The site on the flagellar protein FlbT from Hyphomicrobiales posed a mixed chemical problem. Its largely helical surface interspersed leucines and prolines with serines, arginines and acidic residues, so an antibody Fv had to cover nonpolar patches while accommodating charges of both signs. All structures and binding effects described here were computed, not measured, and may be mistaken.

Target sequence: MPLKLELKAGERVLLGDLVIVNQGGRTRLCIEGDAPVLRERDMMAPEAANSLPKRLYLAMQSMYLSRDASRFLPEIARLTREIVDAEPGFRPFVEAIERQLHSGQLYRAMREVQRLILHDVDTSLAKAS

Starting Fv: VH: QVQLQESGPGLVKPSETLSLTCTVSGFSLSRYGVHWVRQAPGKGLEWLGVIYVGWEPEYNTPFTSRLTISVDTSKNQFSLKLSSVTAADTAVYYCARMKDFVLDHWGQGTLVTVSS VL: EIVLTQSPDFQSVTPKEKVTITCRASQSIFLFLHWYQQKPDQSPKLLIKHAKTLASGIPSRFSGSGSGTDFTLTINSLEAEDAATYYCQQYFKSPLTFGQGTKLEIK

Backbone model:
């Protein structure tokens, strides 16, 4: 299924091993093929992965970019178990993530992990206030 | 504390099967992968394979026909068997735990010499 | 298979000098490059993970840099105890591979 993507001026996106930079005005692309596509702003740096949900995102990002699921699935299973062990209230998020993984929707699974990351941040801010 | 310890016979005759165990403690073996790496005398590190409990083992391509990696959870032991050995299989054999995509703890290694 | 090529293979160095070791990957591995130190007759020890992050207990004279295909390990003021062989490693894709190693000797 083709991926439709809108790029702002100057926006960078990873396509397989390549980086595409939009040097013009806002444009729309239709990307055909199986190469991974990920916006630079959605990349998780290893040093930034300082929570269990962020480490899960990094593992899924790595699986997506490498196209090598067998190496990453055991680590993802470990991280989802640790997340629920540490915060039982995160179980609905982990279940949503697992549903996307089981259906082969890796990009959508990554989006579900982003929702968990935002929830984790919001929970931490609420405690601080 | 995480500990891994390799053990085995030290000397194996050509054409026979090399058998090693890695006894672990200080971590849940059901949650972490254990890798096997070897190093021939004076040479670099060579990855052999990995196993996670509940998952199929993965082997490095040159070894797929000769190598078996397994786990016995009741003994906290990982095992390696390498069949049809030659002098080229003489090496120090390590087991190492993988956490967060890195080999963060290594055993001390055990030397296996293949000689008549 | 991803090939990791280190340079140099061997270097004889003086204490207090800055030492640089490189690792080049045959394809992009982003930041998933790790460094290990192996002293004579010892098992390897994790030194740097994910290109740049020092492992626990590693002295600050060690640092790592790079991304994509070109990576560097730096020792800013070499100590005598740093005489060892250094390996880069990836498992971004199977099979797990190591660089061929860089041996440092102290003069």
């Amino acid at each position: 299924m083709p991926l439709k993507l809108e790029l702002k001026a100057g926006e960078r996106v990873l396509l397989g091993d390549l980086v595409i930079v939009n040097q013009g005005g806002r444009t729309r692309l239709c990307i055909e093929g199986d190469a991974p596509v990920l916006r630079e702003r959605d990349m998780m740096a290893p040093e930034a992965a300082n929570s269990l949900p962020k480490r899960l995102y990094l593992a899924m990002q790595s699986m997506y970019l490498s196209r090598d699921a067998s190496r990453f699935l055991p680590e993802i299973a470990r991280l989802t178990r640790e997340i629920v062990d540490a915060e039982p209230g995160f179980r609905p998020f982990v279940e949503a993530i697992e549903r996307q993984l089981h259906s082969g929707q890796l990009y959508r699974a990554m989006r579900e992990v982003q929702r968990l990351i935002l929830h984790d941040v919001d929970t931490s801010l609420a405690k601080a206030s | 504390q995480v500990q891994l310890q390799e053990s085995g016979p030290g000397l194996v005759k050509p054409s026979e099967t090399l058998s090693l165990t890695c006894t672990v403690s200080g971590f849940s073996l059901s949650r972490y992968g254990v890798h096997w790496v070897r190093q021939a005398p004076g040479k670099g590190l060579e990855w052999l394979g990995v196993i996670y409990v509940g998952w199929e083992p993965e082997y490095n391509t040159p070894f797929t026909s000769r190598l078996t990696i397994s786990v016995d959870t009741s003994k906290n032991q990982f095992s390696l068997k390498l069949s049809s050995v030659t002098a080229a299989d003489t090496a120090v054999y390590y087991c190492a735990r993988m956490k967060d995509f890195v080999l963060d703890h290594w055993g001390q290694g055990t030397l296996v010499t293949v000689s008549s | 298979e991803i090939v990791l090529t280190q340079s140099p293979d061997f270097q004889s160095v003086t204490p207090k000098e800055k030492v640089t070791i490189t690792c080049r990957a045959s394809q992009s591995i982003f930041l998933f490059l790790h460094w290990y130190q192996q002293k004579p007759d010892q098992s390897p020890k994790l030194l740097i993970k994910h290109a740049k992050t020092l492992a626990s207990g590693i002295p600050s004279r060690f640092s790592g840099s790079g991304s994509g295909t070109d990576f560097t390990l730096t020792i800013n003021s070499l100590e005598a105890e740093d005489a060892a062989t250094y390996y880069c490693q990836q498992y971004f894709k199977s099979p797990l591979t190591f660089g061929q190693g860089t041996k440092l000797e102290i003069k």

Numbering ran sequentially along each chain. HC and LC mark the antibody's heavy and light chains, and unprefixed residues belong to the target. Each mutant was made from, and compared with, the best design so far, termed the reference.

In HC R31→Q/HC D100→Q/LC F92→R, the arginine had formed a salt bridge with D85, the aspartate had paired with R55 and R78, and the phenylalanine had rested on L65 and S66. The predicted interaction was weakened. No reliable pose emerged, but removing charge pairs and placing a charge beside L65 were both plausible costs.

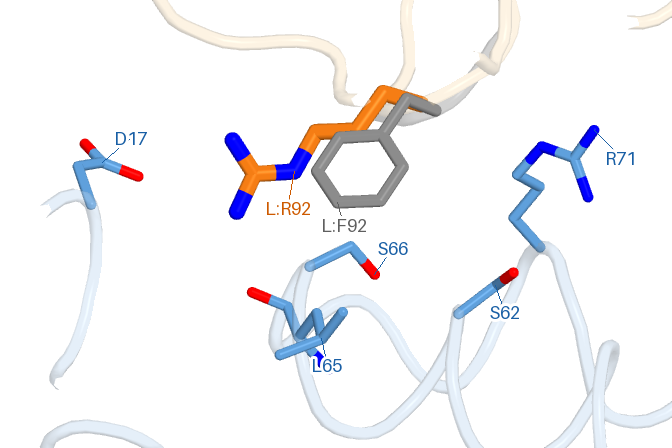
LC F92→R overlaid on the reference pose near L65, S66 and R71, with the old side chain gray, the new one orange and target residues blue. The close-ups each come from a single predicted structure, whose polar contacts are dashed; the text follows the consensus of the predictions, so the two can differ.

LC T53→N/LC Y91→Q replaced a threonine that grazed E47 and a tyrosine that engaged R71 through packing and a backbone hydrogen bond. This mutant was expected to bind less avidly than the reference. Its geometry was uncertain, though glutamine may have covered R71 less well than a ring.

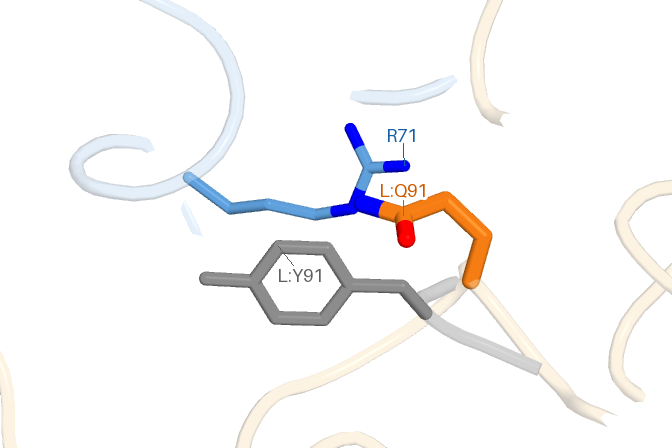
LC Y91→Q beside R71, overlaid on the reference pose.

HC R31→N/HC W55→E/LC F30→E altered the partner of D85, a tryptophan lying on L73 and P74, and a phenylalanine against L14 and L65. Set against the reference, it was a weaker predicted binder. It could not be placed confidently; carboxylates were presumably ill suited to these two nonpolar patches.

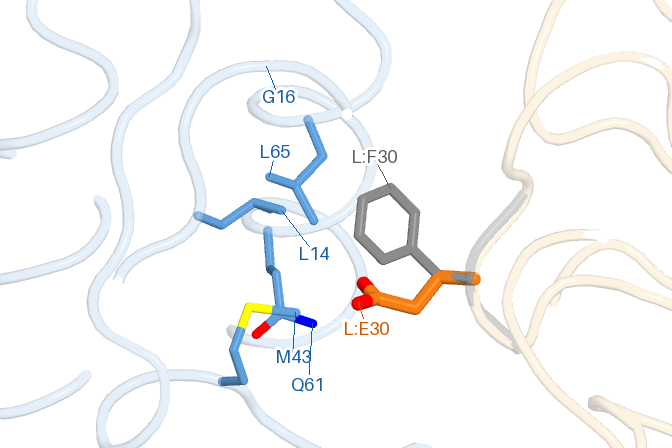
LC F30→E near L14 and L65, overlaid on the reference pose.

In HC Y32→T/LC S28→G/LC Y91→F, the tyrosines had contacted R78 and R71, respectively, and the serine had brushed D17. The edits seemed to disfavor complex formation in the model. Without a dependable structure, reduced aromatic cover of R78 remained only one possible cause.

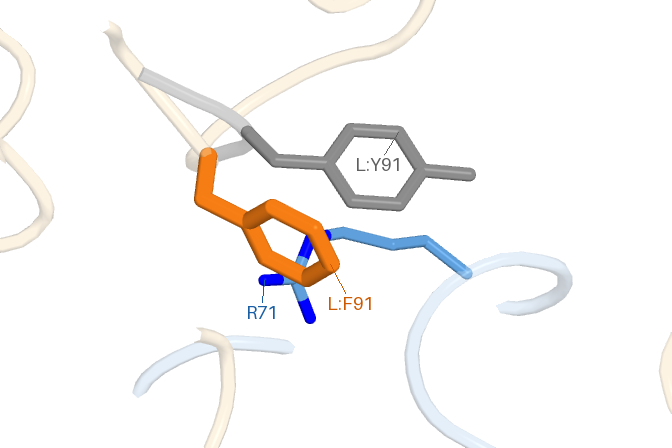
LC Y91→F beside R71, overlaid on the reference pose.

HC R31→Q/HC W55→L changed the arginine that lay along R78 and R81 while pairing with D85, and the tryptophan over L73 and P74. The computed grip was looser than before. New contacts were unresolved, but a lost charge or a smaller nonpolar surface could have been responsible.

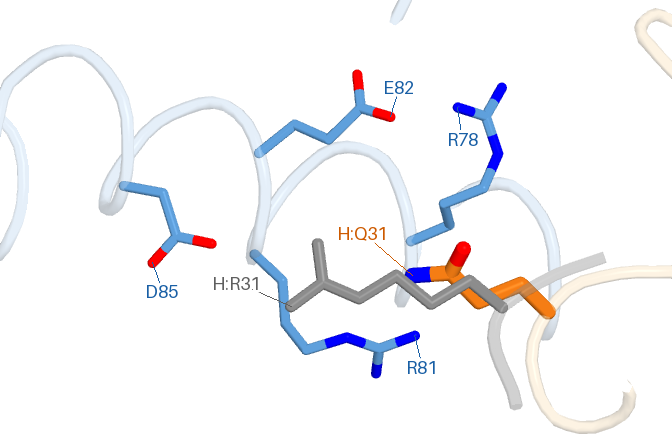
HC R31→Q with R78, R81, E82 and D85.

HC S30→G/LC F30→Y/LC Y91→F involved a marginal contact with R81, the ring on L14 and L65, and the ring on R71. The modelled interaction was weakened. No trustworthy pose was available to explain the cost of such modest changes.

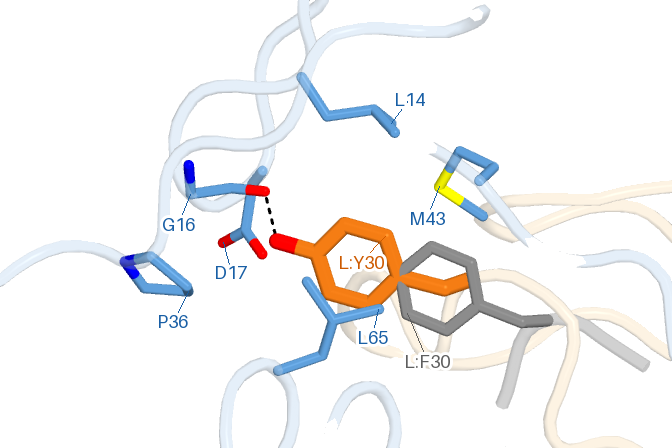
LC F30→Y with L14, D17 and L65.

In HC R31→K/HC F101→Y/LC L31→I, the arginine had paired with D85, the phenylalanine had sat among A59, R71, F72 and E75, and the leucine had touched P46. The mutant was predicted to bind less avidly. Its placement was doubtful, although an added hydroxyl may have fitted poorly around HC 101.

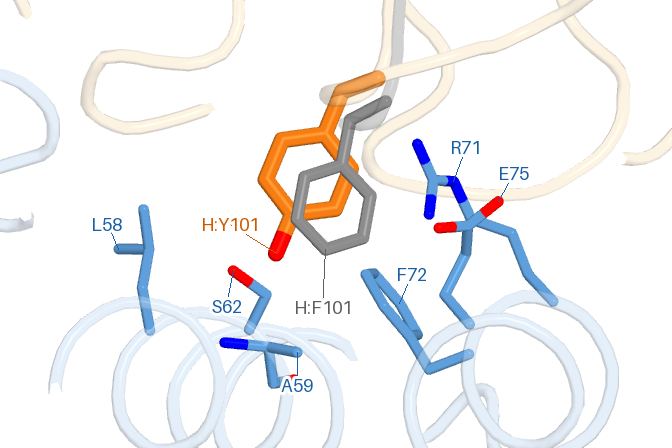
HC F101→Y among A59, R71, F72 and E75, overlaid on the reference pose.

HC R31→N/HC E56→K/LC F92→Y replaced the partner of D85, a glutamate without steady target contact, and the ring on L65 and S66. It was computed to be a weaker binder than the reference. No clear pose resulted, leaving the missing arginine as one candidate explanation.

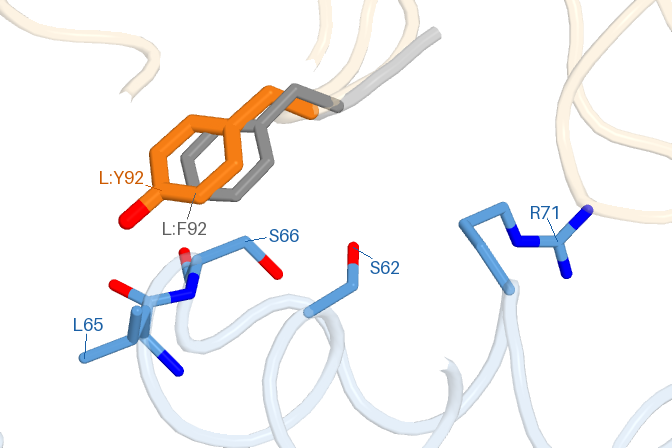
LC F92→Y with S62, L65, S66 and R71.

HC F101→Y/LC S94→H changed the ring against A59 and F72 and a serine hydrogen-bonded to D68. The pair was predicted to disfavor complex formation. Contacts could not be assigned; both mutants with tyrosine at HC 101 had fared worse, but neither isolated that edit.

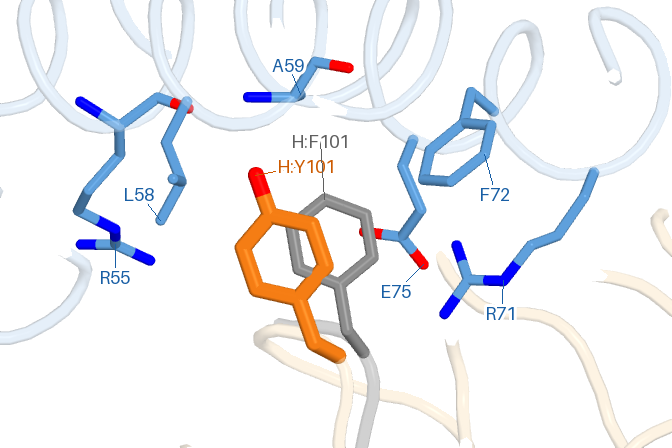
HC F101→Y near L58, A59 and F72, overlaid on the reference pose.

In HC R31→N/HC P57→A, the arginine had contacted R78, R81 and D85, whereas the proline had no lasting partner. The predicted grip was looser. With the pose undetermined, either a lost salt bridge or a more flexible CDR-H2 loop could have accounted for this.

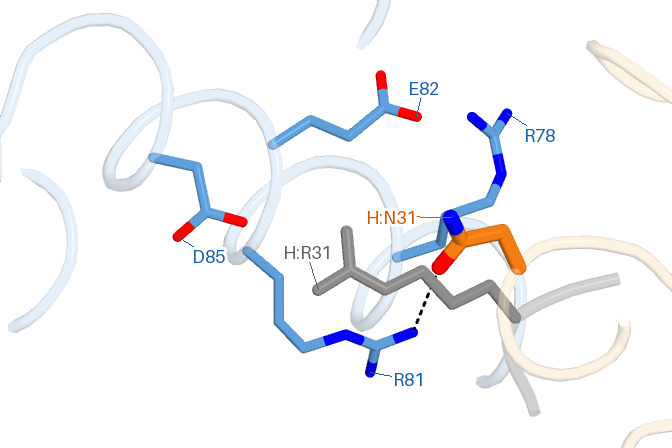
HC R31→N with R78, R81, E82 and D85.

In HC Y52→W/LC F32→Y, the tyrosine had lain on P74 and hydrogen-bonded to E75, and the phenylalanine had touched L58 and S62. The predicted interaction was greatly strengthened, and this mutant became the reference. HC W52 kept P74 but lost the E75 bond, while LC Y32 left L58 and gained a hydrogen bond to S62. Elsewhere, salt bridges formed from HC R31 to E82 and from HC E58 to R71, and HC R31 no longer lay near the like charge of R81. HC Y32 lost its R78 contact, and LC Y91 its backbone bond to R71. A polar partner for S62 and better charge pairing may have helped, though the two edits were not separated.

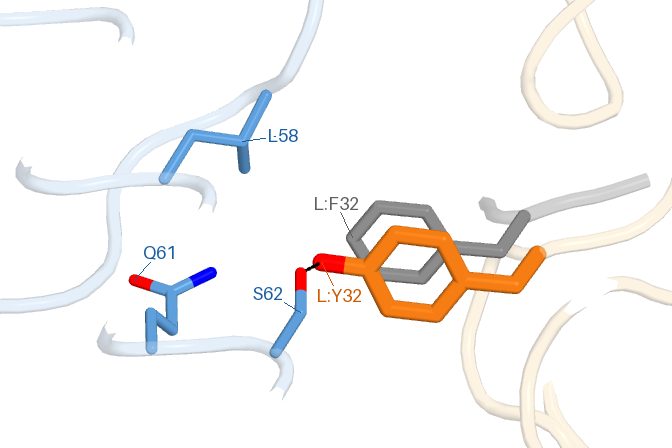
LC F32→Y with L58, Q61 and S62.

HC W55→V/HC F101→K/LC S28→Q replaced the tryptophan on L73 and P74, the ring against A59, F72 and E75, and a serine skimming D17. The mutant was expected to bind far less avidly than the new reference. No credible pose was obtained; removing two aromatic surfaces and possibly burying a charge were likely penalties.

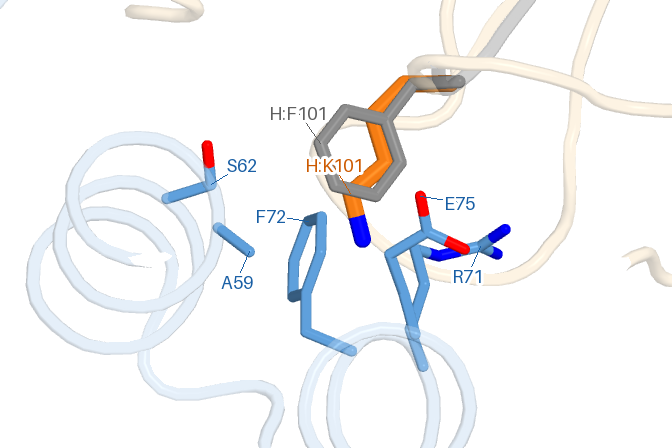
HC F101→K among A59, F72 and E75, overlaid on the reference pose.

In HC W52→L/HC W55→V/LC H50→V, both tryptophans had covered P74, the second also L73, and the histidine had leaned on P46. Against the reference, it was a much weaker predicted binder. Its arrangement was unclear, but smaller aliphatic groups probably could not replace the flat rings over these prolines.

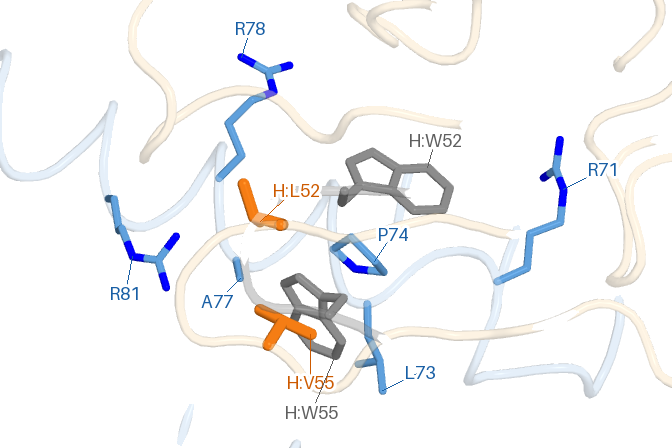
HC W52→L/HC W55→V with L73, P74 and A77.

HC W52→Y/HC M98→F/LC T53→A changed the tryptophan on P74, a CDR-H3 methionine lacking steady contact, and the threonine at the fringe of E47. The edits seemed to favor complex formation in the model and were carried into the reference. The restored HC Y52 kept P74 and regained its E75 hydrogen bond, HC F98 lay against R71 and E75, and LC A53 stayed marginal. Packing appeared between HC Y32 and R78 and between HC D100 and R55, HC F101 exchanged E75 for L58, and the HC E58 salt bridge was lost. The added ring may have filled spare space, and HC D100 was no longer close to the repelling charge of E75.

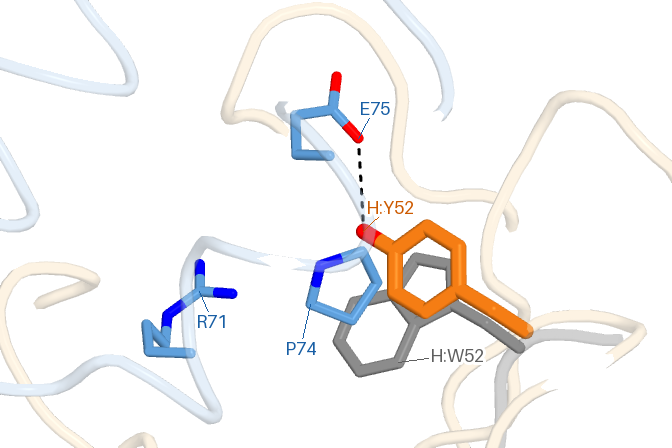
HC W52→Y with R71, P74 and E75.

In LC Y32→Q/LC S94→N, the tyrosine had packed against and hydrogen-bonded to S62, and the serine had made a backbone hydrogen bond to D68. The computed grip was no tighter or looser, so the reference was retained. Both bonds persisted, LC N94 reached R71, and HC E58 bonded to S70. Either the ring at LC 32 was dispensable while S62 had a polar partner, or the new contacts offset its loss.

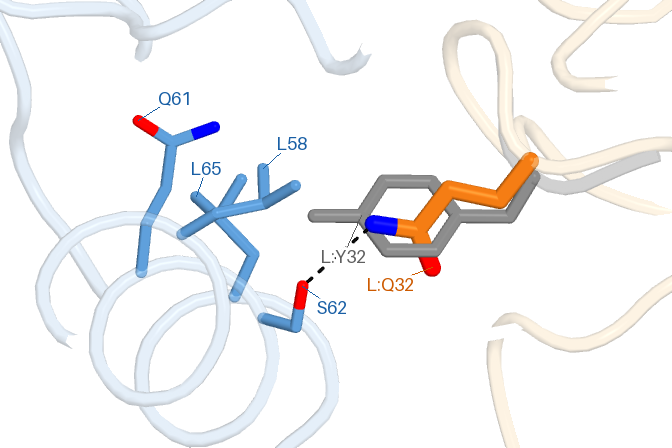
LC Y32→Q with L58, Q61, S62 and L65.

In LC L31→Q/LC S94→N/LC L96→D, the leucines had touched P46 and R71, respectively, and the serine had held the backbone bond to D68. The predicted interaction was strengthened, and the edits were kept. LC Q31 retained P46 and added a hydrogen bond to E47. LC N94 preserved the D68 bond and both packed against and hydrogen-bonded to R71, which formed a salt bridge with LC D96 and lost contact with HC F98. Polar and acidic partners probably suited this arginine better than nonpolar ones, although the E47 bond may also have contributed.

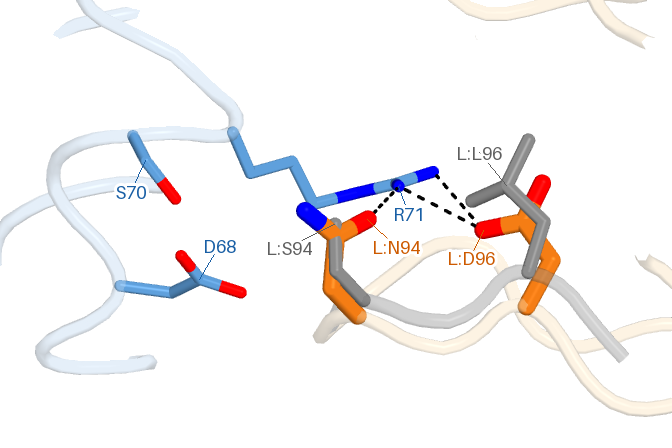
LC S94→N/LC L96→D with D68, S70 and R71.

This mutant ranked best overall, with a confidently modelled interface and far better predicted binding than the start, from which it differed by HC M98→F/LC L31→Q/LC F32→Y/LC T53→A/LC S94→N/LC L96→D.

Final Fv: VH: QVQLQESGPGLVKPSETLSLTCTVSGFSLSRYGVHWVRQAPGKGLEWLGVIYVGWEPEYNTPFTSRLTISVDTSKNQFSLKLSSVTAADTAVYYCARFKDFVLDHWGQGTLVTVSS VL: EIVLTQSPDFQSVTPKEKVTITCRASQSIFQYLHWYQQKPDQSPKLLIKHAKALASGIPSRFSGSGSGTDFTLTINSLEAEDAATYYCQQYFKNPDTFGQGTKLEIK

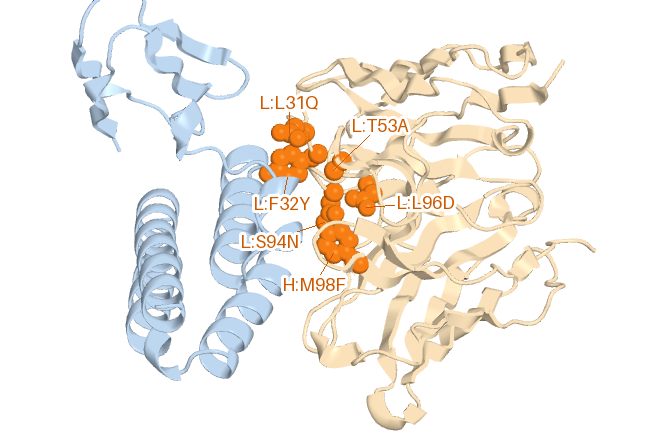
The whole final complex, with the target pale blue, the binder pale orange and side chains differing from the start as orange spheres.

Because every mutant combined edits, preferences at single positions remained inferences. The predictions favored aromatic rings over the nonpolar patches: HC F101 on L58, A59 and F72; HC Y52 and HC W55 around P74; LC F30 and LC F92 around L65; and LC H50 on P46. A further ring, HC F98, lay against E75. Between these, they favored matched polar groups: a hydrogen-bonding side chain at LC 32 for S62, glutamine at LC 31 for E47, asparagine at LC 94 and aspartate at LC 96 for R71, and arginine at HC 31 for E82 or D85. They disfavored combinations that put charged or small side chains in place of the rings on those patches, replaced HC R31 or LC Y91, or added a hydroxyl to HC F101.